Q: The target is a YlxR family protein from the Terrabacteria group: MRNNKIPMRSCVGCREKKEKKDLLRIVRTPDMEIKIDPKGKAPGRGAYLCKKEECLHKAIKNKNLSRALEMELSDDLIVELNNQVLKHE

The starting binder is a nanobody, numbered sequentially along its chain: QLQLVESGGGLVQAGGSLRLSCTASGSTNSMGWFRQGPGKEREFVAYILILFGLTYYADSVKGRFTISRDNAKNTLYLQMNSLKSEDTAVYYCAAFFRRGGRYYEVWGKGTRVTVSS

Predicted starting complex, target first:
Amino acid sequence: MRNNKIPMRSCVGCREKKEKKDLLRIVRTPDMEIKIDPKGKAPGRGAYLCKKEECLHKAIKNKNLSRALEMELSDDLIVELNNQVLKHE
Amino acid sequence: QLQLVESGGGLVQAGGSLRLSCTASGSTNSMGWFRQGPGKEREFVAYILILFGLTYYADSVKGRFTISRDNAKNTLYLQMNSLKSEDTAVYYCAAFFRRGGRYYEVWGKGTRVTVSS
């Protein structure tokens, strides 16, 4: 019997390690657009969040999301991200 | 099913003020105001995260518009000051929430705001 290593990532909001499948990936694509990547396969620079509004807003407030994506987040993008986090919760 | 009832739109002179209201028939996670001007796509105006009390605004309205909520009445407000002709649009109230494990996005029918010079 083989025990597979489960891929783990840290949430940029709460900093807790969780299984990658339980996190939502936010990606800055090569075209410099930020979007939700539910399947985890989009090309680009990624950051991971718990599927909770709370973790998104922690990551915005502590600047960890903008730092990880190397891009500033506008208010309209924050609103879209929050709705997408809520949608995937 | 959640319902949103908007009111407060009308004709106003540039530089004037108007307050929009939106009454929700139940609780939501977040609510916002969006608008669609003549020949334009619908755009974000203002948004509130109800549990966190956090508000967000489009750059074009910052400092002039204020979103607020009366939790006891389930009513969302948009105070619009220093109105400009480019604020002419149909304004939509929207609510975003999860209920019973499902995501919902509900939109009002809109209220027209016309800013005359």

A: All structures and binding effects here are computed rather than measured.

Q: The binder's Phe97 only grazes target Leu86. Is Phe97Ile expected to keep, gain or lose binding?

A: Likely to keep it. Ile97 makes no lasting target contact, so the ring seems to contribute little. The parent sequence, meaning the best design so far, changes only with an improvement, so it stays.

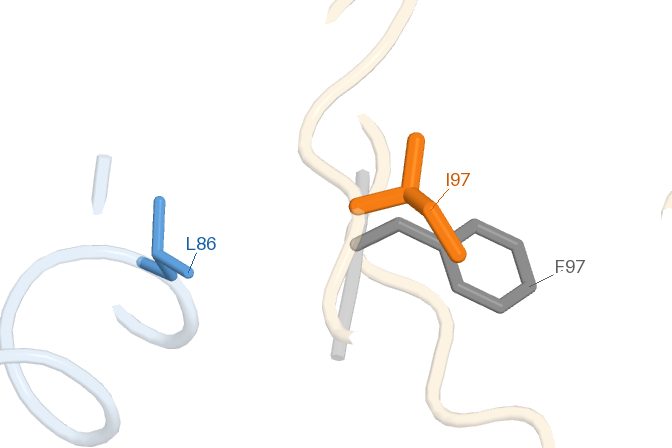
Phe97Ile near target Leu86, with the old side chain gray, the new one orange and the target blue. Each close-up shows one of several predicted models, with close polar atoms joined by dashes; a bond that most other predictions lack is treated as absent in the text.

Q: Binder Arg98 hydrogen-bonds to the target backbone at Leu86 and Lys87 and rests against Leu86 and Glu89. Would Arg98Tyr with neighboring Phe97Tyr make the binder better?

A: Probably not; it looks worse. Tyr97 still grazes Leu86, while Tyr98 keeps only the Glu89 contact. The lost backbone bonds are a plausible cause, though this design does not separate the mutations.

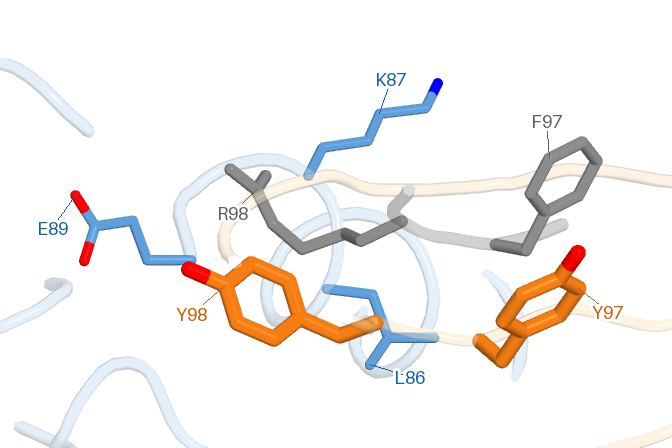
Arg98Tyr and Phe97Tyr with target Leu86, Lys87 and Glu89.

Q: Binder Arg99 has no stable target contact. Does Arg99Ala lose affinity?

A: No, predicted affinity is preserved. Alanine makes no contact either, suggesting this side chain lies outside the interface.

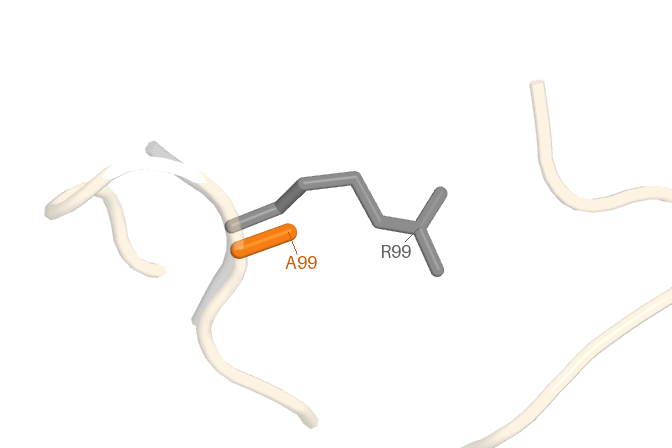
Arg99Ala, with no target residue close enough to draw.

Q: Like Arg98, binder Tyr103 touches target Leu86 and Lys87. How is Arg98Trp with Tyr103Trp expected to affect binding?

A: It is likely to lose a great deal. No reliable binding arrangement emerges, so crowding by two bulky rings is only a guess.

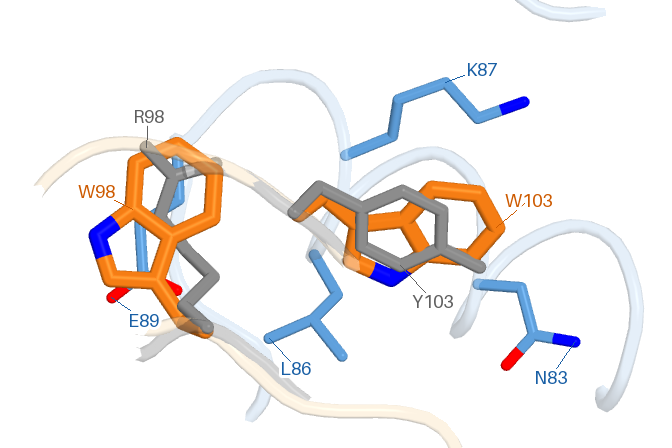
Arg98Trp and Tyr103Trp laid onto the parent's pose, with target Asn83, Leu86, Lys87 and Glu89.

Q: Binder Phe96 lies against target Asn83. Would Phe96Tyr be better?

A: Probably not; it looks unchanged. Tyrosine keeps that contact, and its hydroxyl apparently adds nothing.

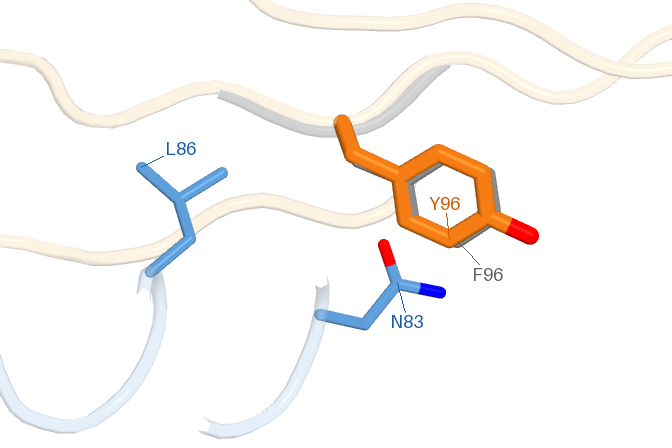
Phe96Tyr with target Asn83 and Leu86.

Q: Binder Leu54 rests on target His57. Does combining Leu54Asn with Phe96Leu cost affinity?

A: No, modelled affinity holds. Asn54 only brushes His57, but Leu96 reaches target Asn83, Leu86 and Lys87, and binder Glu105 gains a salt bridge to Lys87. Such gains may offset losses, including Arg98's bond to Leu86.

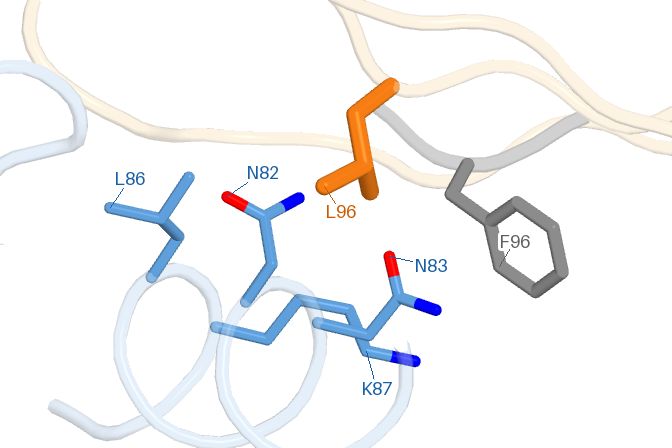
Phe96Leu with target Asn82, Asn83, Leu86 and Lys87.

Q: Binder Tyr56 hydrogen-bonds to target His57 and nestles against it, Asp75, Ile78 and Val79. Should Tyr56Pro keep, gain or lose binding?

A: Likely to keep it. Pro56 touches only Asp75 and Val79, and binder Asn29 and Tyr47 lose hydrogen bonds to target Glu53 and Asn82. The contacts do not explain this tolerance.

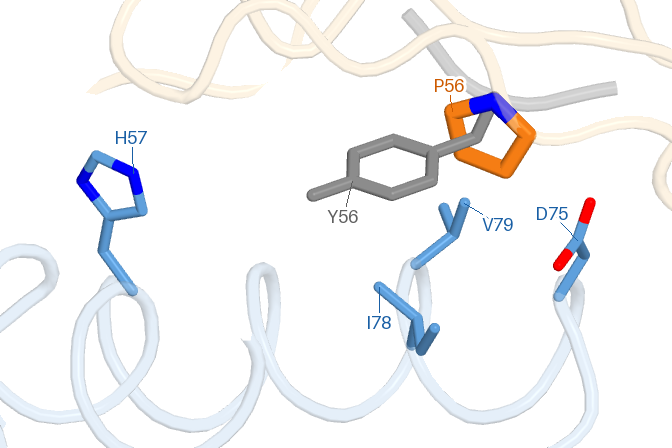
Tyr56Pro with target His57, Asp75, Ile78 and Val79.

Q: Would Tyr103Gln, replacing the ring on target Leu86 and Lys87, improve the binder?

A: Probably not; it looks far worse. Gln103 touches Lys87 and hydrogen-bonds to the backbone of target Asn83, but leaves Leu86. A polar bond seems a poor substitute for that nonpolar packing.

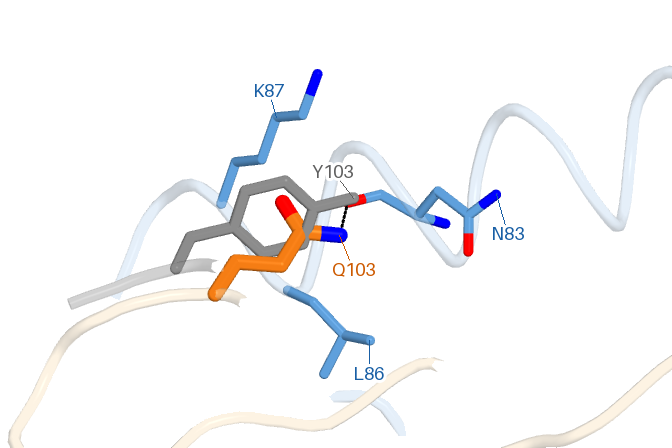
Tyr103Gln with target Asn83, Leu86 and Lys87.

Q: Does Tyr103Thr, at the same spot, lose affinity?

A: Yes, predicted affinity is lost. Thr103 touches target Leu86 and bonds to its backbone, while binder Arg98 loses its hold on that residue. Threonine is probably too short to cover Lys87 as well.

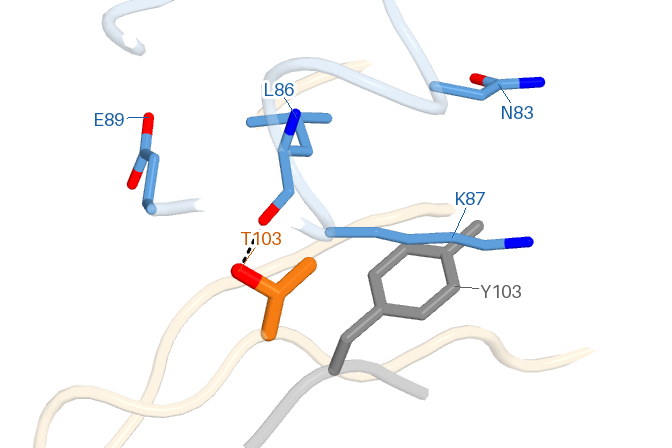
Tyr103Thr with target Asn83, Leu86, Lys87 and Glu89.

Q: In the parent sequence, Glu105 has no lasting target contact and Phe96 meets target Asn83. What is expected of Phe96Tyr with Glu105Tyr?

A: Likely a large loss of binding. The binder shifts, with both tyrosines on target Leu86 and Tyr96 also on Glu53, while binder Tyr47 loses its bond to Asn83. Phe96Tyr alone looks neutral, which implicates Glu105Tyr or the combination.

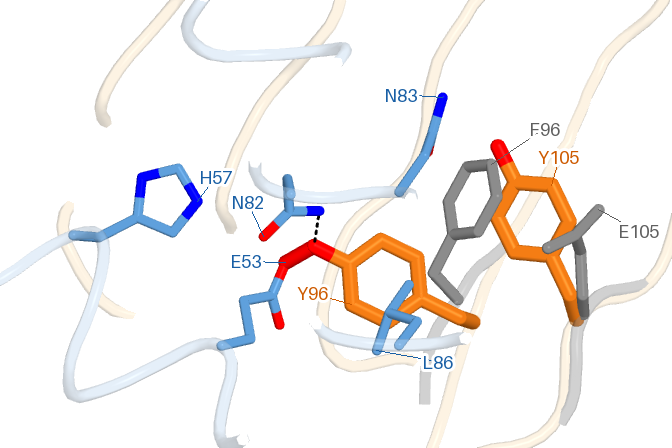
Phe96Tyr and Glu105Tyr near target Glu53, Asn83 and Leu86, with the old binder laid onto the new pose.

Q: Binder Tyr47 sits against target Val79 and Asn83 and hydrogen-bonds to Asn82 and Asn83. Would Tyr47Gln with Tyr103Gln help?

A: Probably not; it looks far worse, and the binder cannot be placed reliably. Tyr103Gln alone could account for that, leaving the effect of Tyr47Gln unknown.

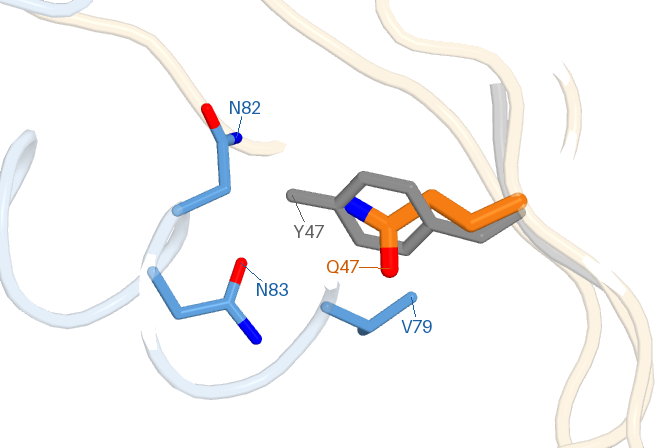
Tyr47Gln with target Val79, Asn82 and Asn83.

Q: Tyr56Ser with Arg98His replaces the ring by target His57 and the arginine holding the target backbone. Does affinity fall?

A: Yes, it is predicted to fall sharply. Ser56 touches only target Asp75, and His98 bonds to the backbone of Glu89 instead of Leu86 and Lys87. Since position 56 tolerates proline, losing arginine is the likelier cause, though neither mutation is isolated.

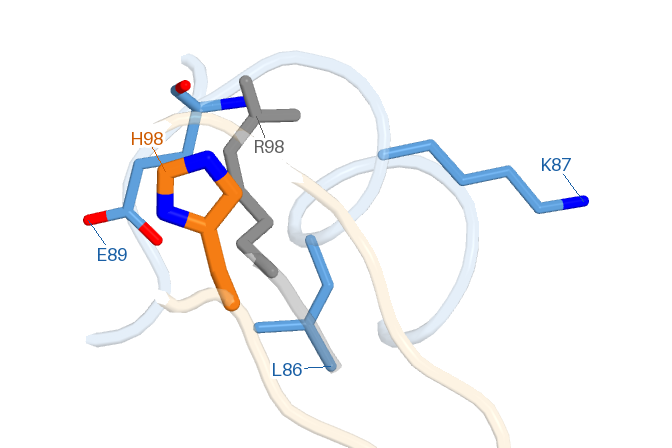
Arg98His with target Leu86, Lys87 and Glu89.

Q: Is Tyr103Glu, beside target Leu86 and Lys87, expected to keep, gain or lose binding?

A: Likely to lose much of it, with no dependable pose. Despite the nearby lysine, a carboxylate presumably cannot replace the ring's broad packing surface.

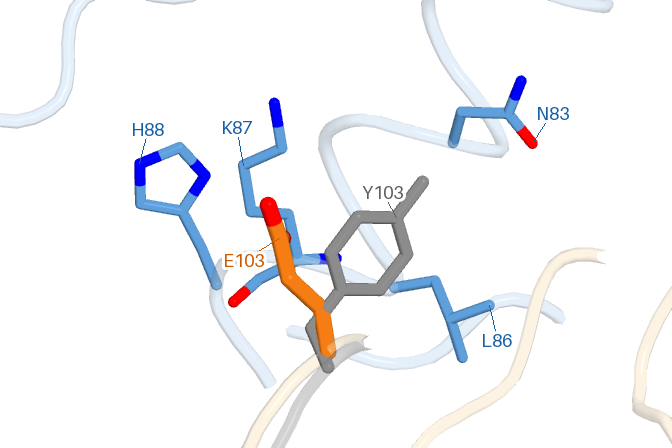
Tyr103Glu laid onto the parent's pose, with target Asn83, Leu86, Lys87 and His88.

Q: Binder Leu51 makes no consistent target contact. Would Leu51Arg make the binder better?

A: Probably, yes. Arg51 forms a salt bridge with target Glu54, and binder Phe52 gains contact with Glu53. Reaching this acidic patch with a long, positive side chain apparently outweighs losing the Tyr47 bond to target Asn82 and the Leu49 contact with target His57. Leu51Arg joins the parent sequence.

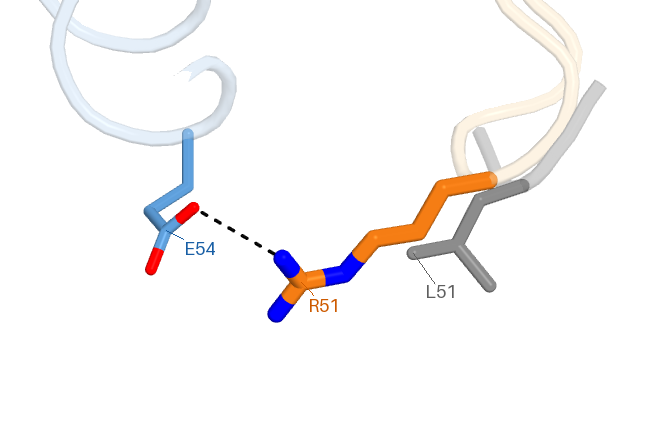
Leu51Arg with target Glu54.

Q: Phe96His with Tyr103Glu changes the rings on target Asn83, Leu86 and Lys87. Does this design lose affinity?

A: Yes, the predicted loss is large. His96 hydrogen-bonds to Asn83 and Glu103 touches Leu86 and Lys87, but binder Tyr47 loses packing and Arg98 loses its bond to Lys87. Given its effect alone, Tyr103Glu may be sufficient explanation.

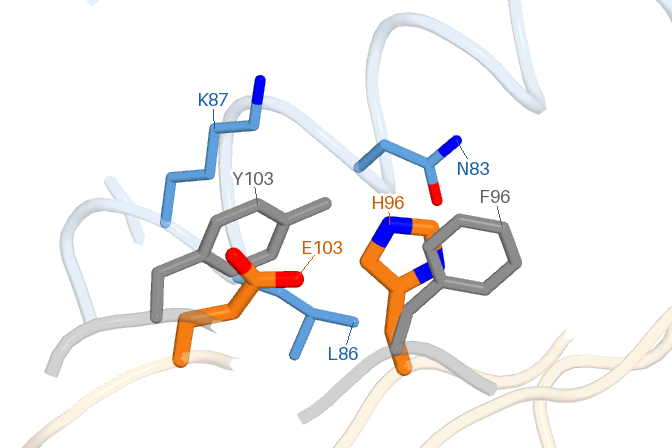
Tyr103Glu and Phe96His with target Asn83, Leu86 and Lys87.

Q: What is expected for binding from Phe97Tyr alone, where the ring skims target Leu86?

A: Likely no change, and the contact stays faint. This points to Arg98Tyr as the harmful half of their earlier pairing.

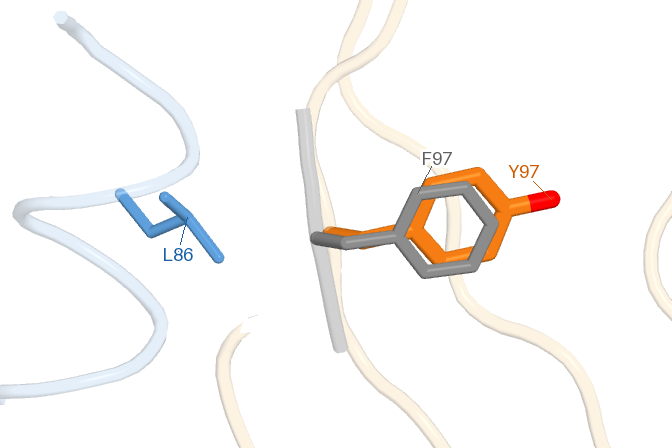
Phe97Tyr with target Leu86.

Q: Would Tyr103Trp, enlarging the ring on target Leu86 and Lys87, be an improvement?

A: Probably not; it looks worse. Trp103 keeps both contacts and adds target Asn83, but binder Arg98 no longer rests on Leu86. The larger ring may crowd the arginine.

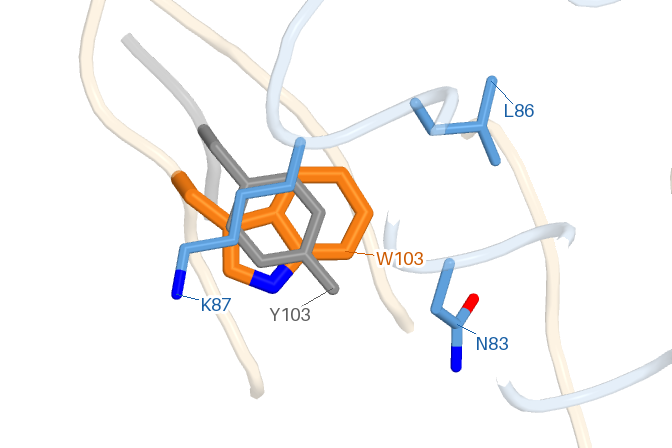
Tyr103Trp with target Asn83, Leu86 and Lys87.

Q: Binder Leu49 now only brushes target Glu53 and Asn82. Does Leu49Val lose affinity?

A: No, it gains predicted affinity. Val49 settles against target His57, binder Tyr56 regains its packing and hydrogen bond there, and Tyr47 bonds to target Asn82 again. The shorter side chain may let its neighbors seat better. Leu49Val joins Leu51Arg in the parent sequence.

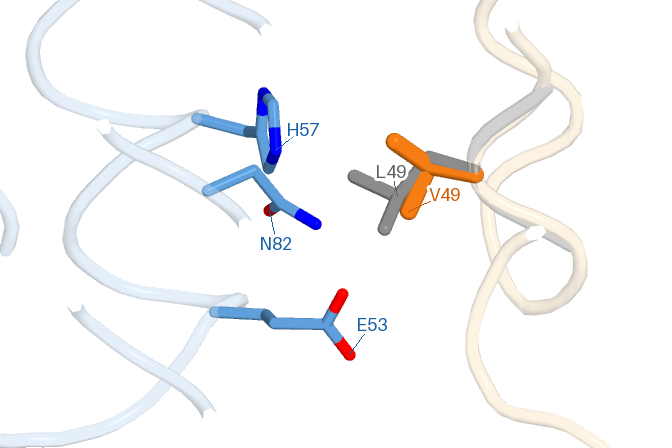
Leu49Val with target Glu53, His57 and Asn82.

Q: Binder Leu54 lies on target His57, and Phe97 now has no lasting contact. Is Leu54Asp with Phe97Tyr expected to keep, gain or lose binding?

A: Likely to gain binding. Asp54 hydrogen-bonds to His57 as binder Tyr56 lets go of it, while Tyr97 merely grazes target Leu86. Binder Asn29 adds packing on target Glu53, and Tyr47 loses its Asn82 bond. A carboxylate is a good partner for histidine, and Phe97Tyr looks neutral in an earlier parent, so Leu54Asp probably drives the gain. Both mutations are kept.

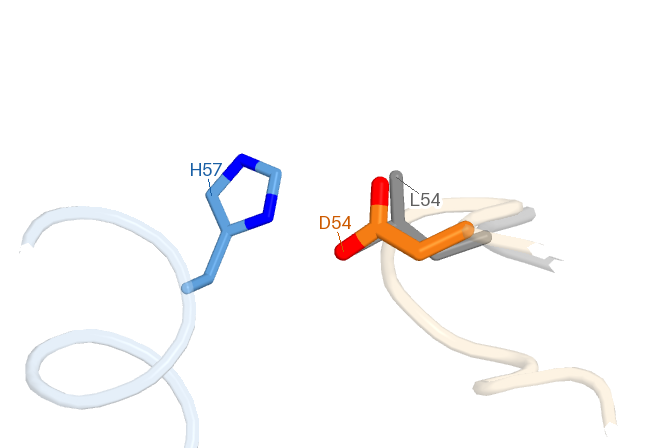
Leu54Asp with target His57.

Q: Which design is best overall?

A: The one carrying Leu49Val, Leu51Arg, Leu54Asp and Phe97Tyr, which has a confidently modelled interface and is predicted to bind far better than the start: QLQLVESGGGLVQAGGSLRLSCTASGSTNSMGWFRQGPGKEREFVAYIVIRFGDTYYADSVKGRFTISRDNAKNTLYLQMNSLKSEDTAVYYCAAFYRRGGRYYEVWGKGTRVTVSS

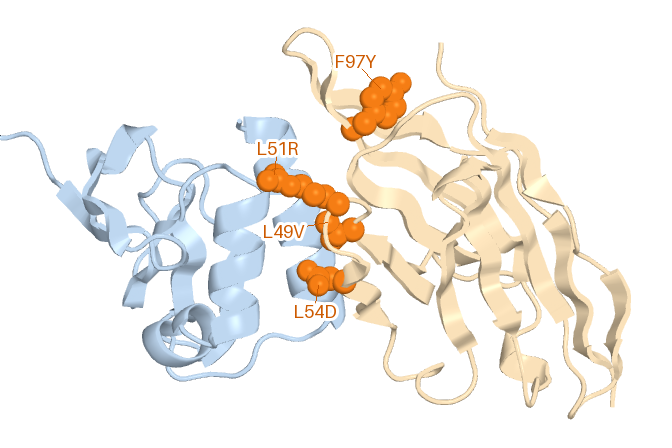
The final complex, with the target pale blue, the binder pale orange and side chains that differ from the start as orange spheres.

Q: What does this target want from a binder?

A: At target Leu86 and Lys87, the predictions favor tyrosine at binder position 103 for packing and arginine at 98 for backbone hydrogen bonds, although Arg98 is never mutated alone. Along the target helix bearing Glu54 and His57, they favor positive Arg51, compact nonpolar Val49 and probably the hydrogen-bond acceptor Asp54.

The binder's aromatic Phe44, Tyr47, Tyr56 and Phe96 cover the target helix from Asp75 to Asn83. Binder Lys62 and the Tyr57 backbone hold target Asp75, while Asn29 and Phe52 meet target Glu53. The need for these is less established: position 56 tolerates proline, 96 tolerates tyrosine, and the rest are never changed alone. Binder positions 97 and 99 seem to matter little.

The predictions argue against replacing Tyr103, even with a larger ring, against trading Arg98 for a ring, and against pairing tyrosines at 96 and 105.